Q: A phenylalanine near the start of the target chain lies against the binder's second helix. What are these proteins?

A: The target is LYR motif-containing protein 2 from Trebouxiophyceae, and its partner is a 74-residue minibinder. Every structure and binding effect here is computed, not measured.

Target: MAGPDLQSFIFRGQALQLYRKFLRTIRNAPPDTREELHRFIKQEFRNSAAANDAYAMKYRLSEGRTQLKQLGETLGMTAA

Starting binder: MSKKERRRRLIKSLKILIKQLEDILEEAEKEFNENEDSGSPEAKANYEALKRIIKAIMKRVKKLLNKAEKEEKS

This is the structural model for those sequences.
């Protein structure tokens, strides 16, 4: 099962392919509209990349808590 | 080129763009469904994120189209 770091890598590749497709698609729009859409597209991809990085961080923190719990049980440290 | 002609060309371009965005969304769905890893939570999350981007862009284009059509009728 691929973890969040691999998911982020795969997502970035998929996002780049989609981004390029959008740029080709808006190429024939009138210049003012093309520029507005291009700015909007860049922002949407930037926001999505940040959200995907936050997901990966949240997943790694969850994994870390699980590992600490298992270590504590191994060492008999779970009893306060 | 007159203001009315520029607006009419914009409306035509935006309608074509919406159709192309619908095709992009449909293609992305087919690629996800045909992927043997599509059942994994990670692959599904990636697809959903990409779908949200496509829909956000489509919504923006539809808003521009509605504005242009409203001005055409005034």
């Amino acid at each position: 099962m691929a973890g969040p770091d691999l998911q982020s890598f795969i997502f970035r590749g998929q996002a780049l392919q989609l981004y390029r497709k959008f740029l080709r698609t808006i190429r024939n729009a009138p210049p003012d509209t093309r520029e507005e859409l291009h700015r909007f597209i860049k922002q949407e991809f930037r926001n999505s990349a940040a959200a995907n990085d936050a997901y990966a961080m949240k997943y790694r923190l969850s994994e870390g808590r699980t590992q600490l719990k298992q270590l504590g049980e191994t060492l008999g440290m779970t009893a306060a | 080129m007159s203001k009315k002609e520029r607006r009419r060309r914009l409306i035509k371009s935006l309608k074509i763009l919406i159709k192309q965005l619908e095709d992009i969304l449909e293609e992305a769905e087919k690629e996800f469904n045909e992927n043997e890893d599509s059942g994994s939570p990670e692959a599904k999350a990636n697809y959903e994120a990409l779908k949200r981007i496509i829909k956000a862009i489509m919504k923006r284009v539809k808003k521009l189209l509605n504005k242009a059509e409203k001005e055409e009728k005034s």

That phenylalanine is the target's F11. Each round alters the parent, meaning the best design so far.

Q: What does P41M+R60I do to the starting binder?

A: It is predicted to impair binding. The binder's R60 forms a salt bridge with target E36, whereas isoleucine only touches target F40. M41 gains a backbone hydrogen bond to target Y55, and the pose shifts. The lost charge pair may be the cost, but the changes are not separated.

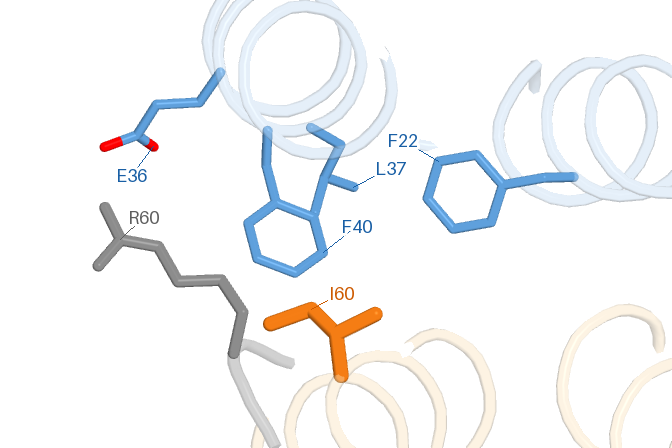
R60I near target E36, L37 and F40, with the old side chain gray, the new one orange and target residues blue. In every panel, a dashed line is a polar contact in that particular model; the text counts only contacts that most of the models share.

Q: And L50W, on the second helix?

A: The calculation strongly disfavors it. The binder's L50 nestles among target F11, Q14, A15 and L18. Tryptophan gives up Q14 and reaches F45, staying in contact but probably fitting the space poorly.

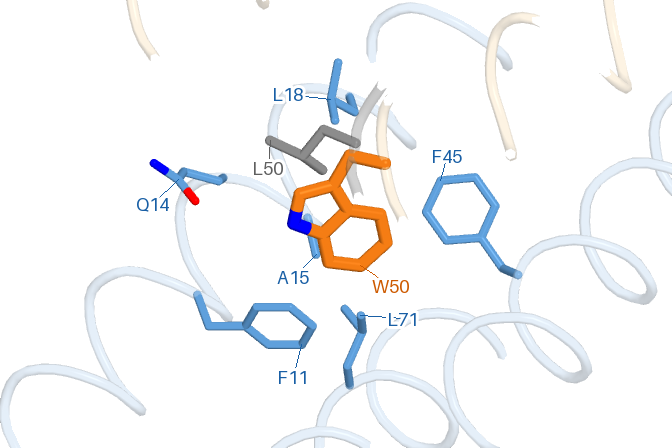
L50W among target F11, Q14, A15, L18 and F45.

Q: What about L50N?

A: This variant is predicted to bind more weakly. Polar asparagine retains only target L18, and the binder's E42 and A49 lose their contacts with target Q7 and F11. The patch seems to need a nonpolar filling.

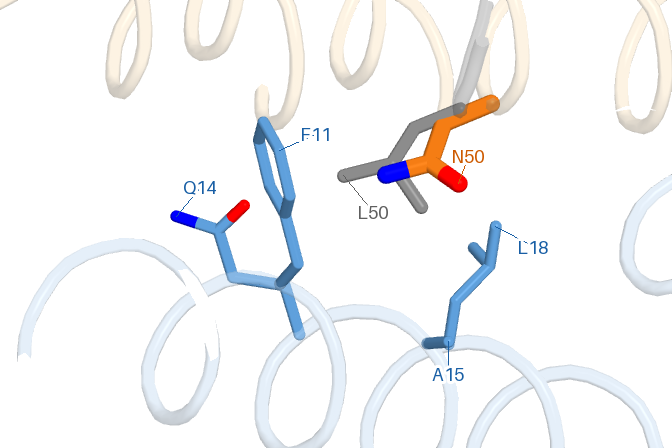
L50N beside target F11, Q14, A15 and L18.

Q: How does L14I+L50Y fare?

A: It is far inferior by the score, and no reliable pose emerges. The binder's L14 only grazes target T33 in the parent. Tyrosine might crowd the patch around target F11, though either change could be responsible.

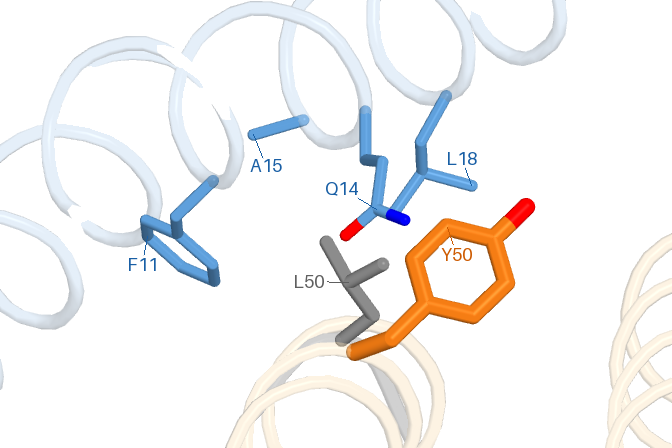
L50Y with target F11, Q14, A15 and L18.

Q: What comes of L17Y+R60K?

A: The pair is predicted to improve binding and becomes the parent. The binder's L17 rests on target T25 and I26. Tyrosine instead spreads across K21, F22 and T25, its hydroxyl able to supply the new hydrogen bond to the target's L18 backbone. K60 preserves the bridge to target E36 and the F40 contact, adding L37. The pose shifts, bringing binder S13 and L14 onto target T25. Neither change can take the credit alone.

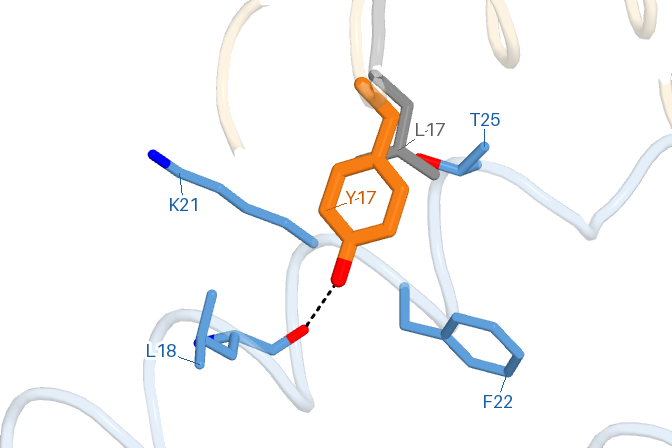
L17Y by target L18, K21, F22 and T25, with the old binder laid onto the new pose.

Q: Where does S13A+A56D lead?

A: To much weaker predicted binding, with no dependable pose. Binder S13 lies against target T25, and binder A56 against target E44. Aspartate could repel that glutamate, but losing serine may also matter.

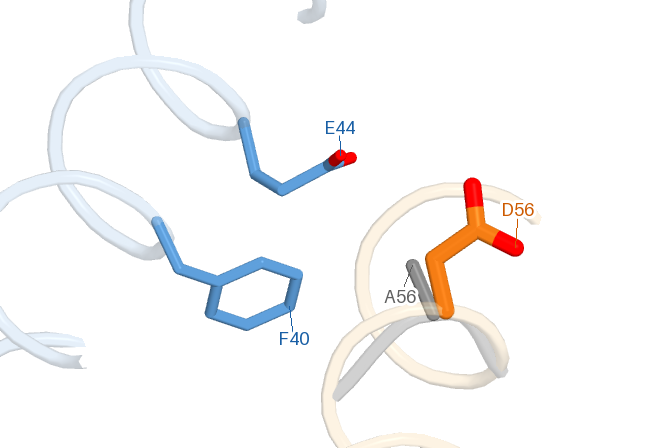
A56D near target F40 and E44, with the variant laid onto the parent's pose.

Q: And A49S+K60L?

A: The calculation disfavors it. Serine keeps alanine's contact with target F11 and adds a hydrogen bond to N52. Leucine still touches target F40 but loses L37 and the E36 bridge, while binder I57 leaves target F22. Both losing pairs that alter position 60 remove its charge, which suggests the bridge matters.

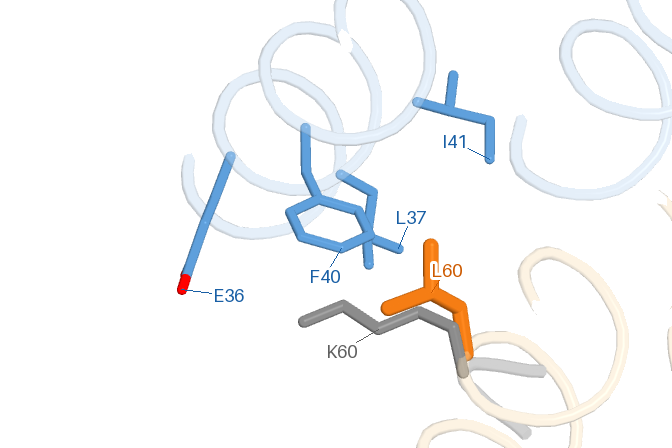
K60L near target E36, L37, F40 and I41.

Q: What happens with Y17R?

A: Binding is predicted to be greatly impaired, and the pose becomes uncertain. Arginine probably cannot reproduce the ring's fit over target F22 and T25, and it would bring positive charge near target K21.

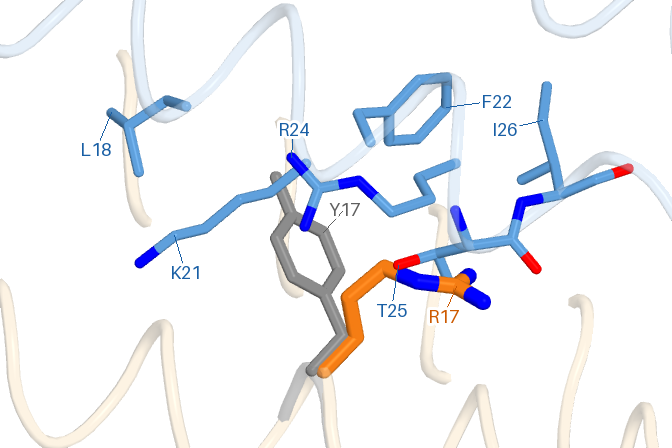
Y17R by target L18, K21, F22, R24 and T25, with the variant laid onto the parent's pose.

Q: How about L10D?

A: It is inferior by the score. The binder's L10 touches target A29, while aspartate sits against P30 and close to D32, another acid. Repulsion may explain the shifted pose: binder S13 and L14 move from target T25 to P30, and Y17 switches its hydrogen bond from the target's L18 backbone to T25.

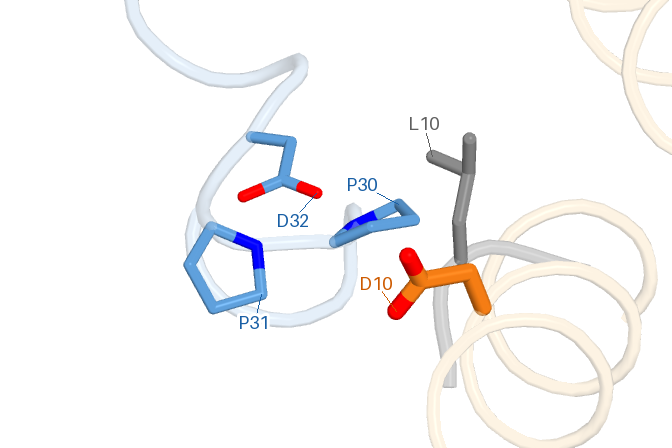
L10D near target P30, P31 and D32, with the old binder laid onto the new pose.

Q: What does A43S+A49F bring?

A: Predicted binding is about the same, so the parent stays. Serine turns a marginal contact with target Q7 into a hydrogen bond, but binder N46 stops hydrogen bonding to that glutamine. At binder position 49, phenylalanine trades target F11 for the target's A15, F45, S48 and A49. Gains and losses may cancel.

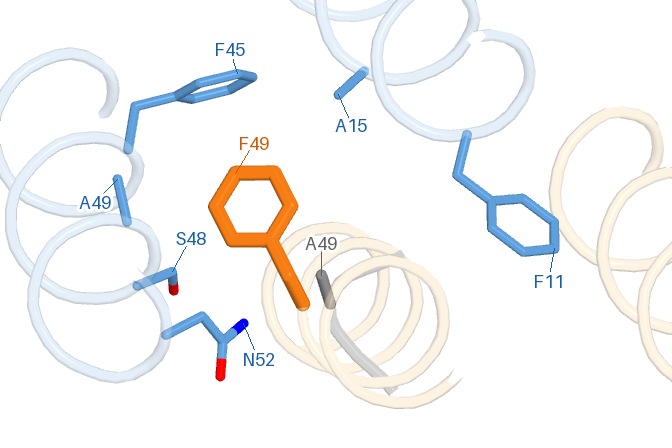
A49F among the target's F11, A15, F45, S48 and A49.

Q: And N46D?

A: The calculation favors it, and it is carried forward. The binder's N46 hydrogen bonds to target Q7 and lies against F11. Aspartate keeps F11, hydrogen bonds to target S8 and N52 instead, and forms a salt bridge with R12. A side chain of nearly the same size now offers a complementary charge, the likely source of the gain.

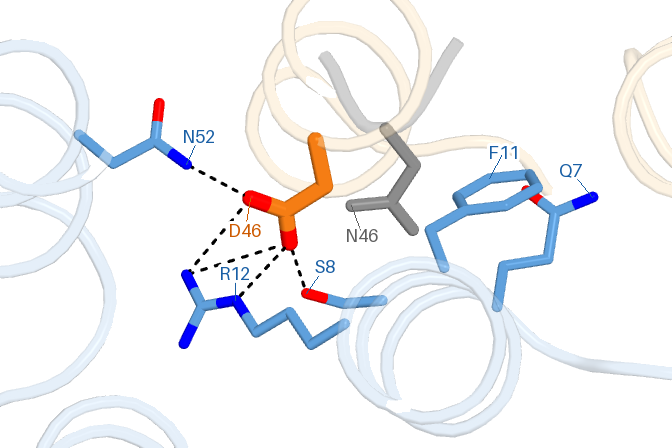
N46D with target Q7, S8, F11, R12 and N52.

Q: What does A49S do on this parent?

A: The score is essentially unchanged, and the change is not kept. The binder's alanine now only brushes target S48 and N52. Serine hydrogen bonds to S48, perhaps merely replacing a bond to water.

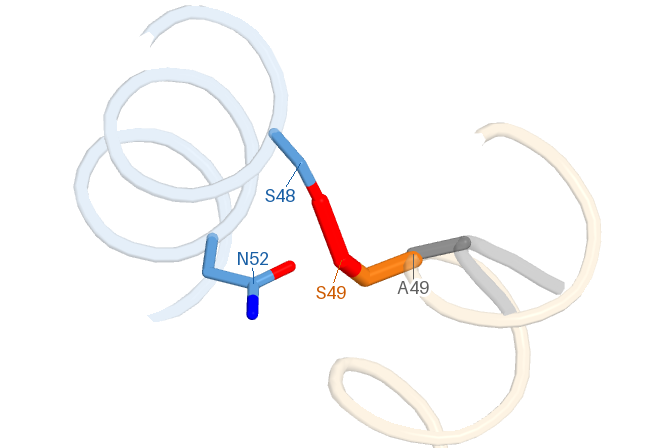
A49S beside target S48 and N52.

Q: How does N35L+L50I turn out?

A: It is predicted to bind far more weakly, without a trustworthy pose. Leucine cannot make the side-chain hydrogen bond that binder N35 can offer the target's A2 backbone. Isoleucine branches closer to the backbone than L50 and may sit badly against target F11, Q14 and A15. The two effects cannot be disentangled.

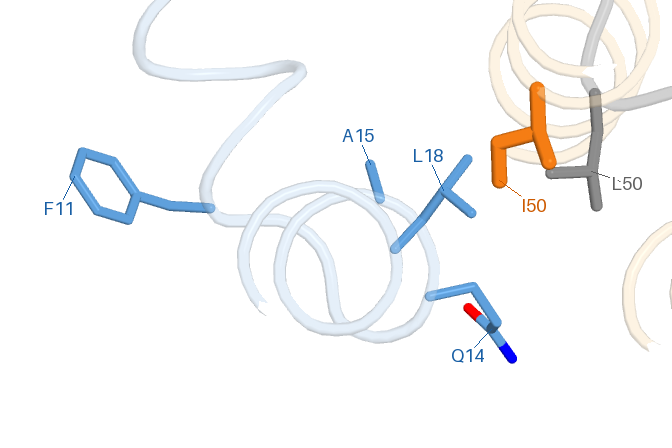
L50I with target F11, Q14, A15 and L18.

Q: What about L50R?

A: It is strongly disfavored by the calculation, which finds no convincing pose. A long, charged side chain presumably suits leucine's largely nonpolar seat by target F11 and A15 poorly.

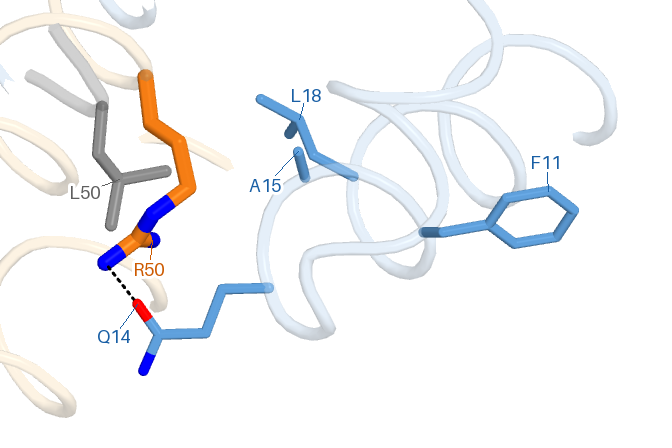
L50R with target F11, Q14, A15 and L18.

Q: And L14N?

A: The design is far inferior by the score, and its placement is unresolved. The binder's L14 touches only target T25, which hardly explains so large a loss. Leucine may also help hold the binder's own helices together.

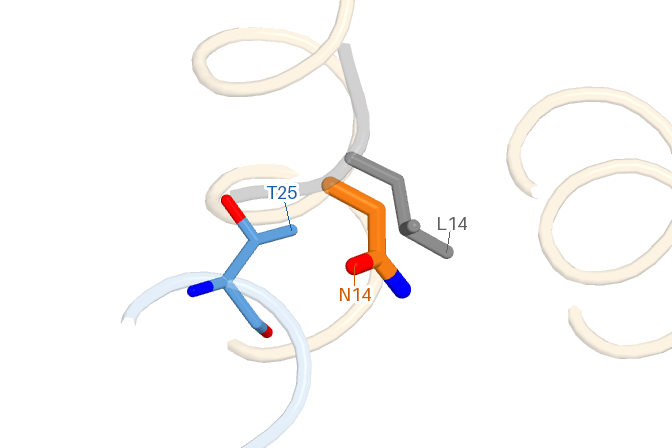
L14N near target T25, with the variant laid onto the parent's pose.

Q: What does Q20D+Y47F do?

A: It leaves predicted binding about level, and the parent stands. The binder's Q20 touches target K21, and aspartate makes that a salt bridge. Phenylalanine contacts target F11 just as tyrosine does. A new charge pair evidently does not guarantee a gain.

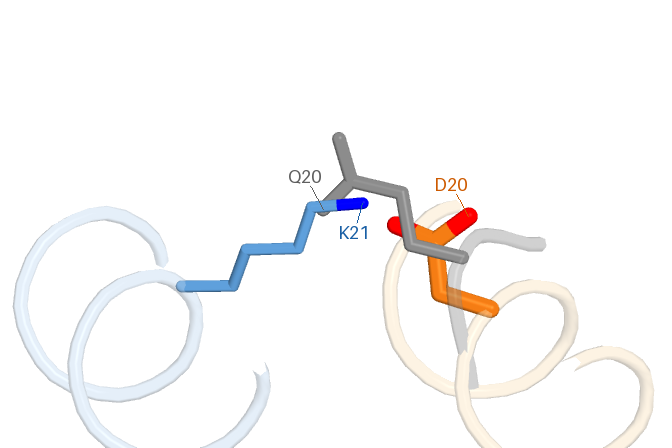
Q20D beside target K21.

Q: Which design is best overall?

A: The one carrying L17Y+N46D+R60K. It is far superior to the start by the score, and its interface is predicted with confidence.

Final binder: MSKKERRRRLIKSLKIYIKQLEDILEEAEKEFNENEDSGSPEAKADYEALKRIIKAIMKKVKKLLNKAEKEEKS

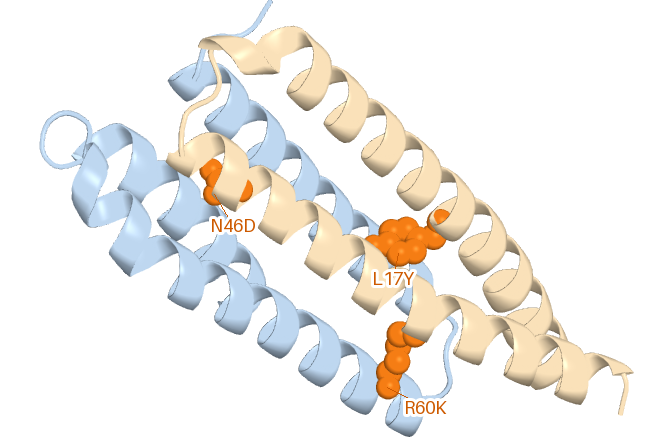
The final complex, with the target pale blue, the binder pale orange and side chains that differ from the start as orange spheres.

Q: So what does this target want from a binder?

A: The predictions favor a nonpolar core with polar partners around it. Binder position 50 suits leucine against target F11, Q14 and A15, since every variant replacing it fares worse. Binder I53, I54, I57 and V61 continue that surface across target F45, L18, F22 and F40, though they are never varied. On the first helix, the favored design has tyrosine at 17, covering target K21, F22 and T25, with leucines at 10 and 14.

The calculations also prefer aspartate at binder position 46, facing target R12, and probably a positive side chain at 60, facing target E36. Binder positions 20, 43, 47 and 49 appear more tolerant. They argue against bulky, polar or charged residues at 50, arginine at 17, asparagine at 14, and acids near the target's own, at 10 and possibly 56.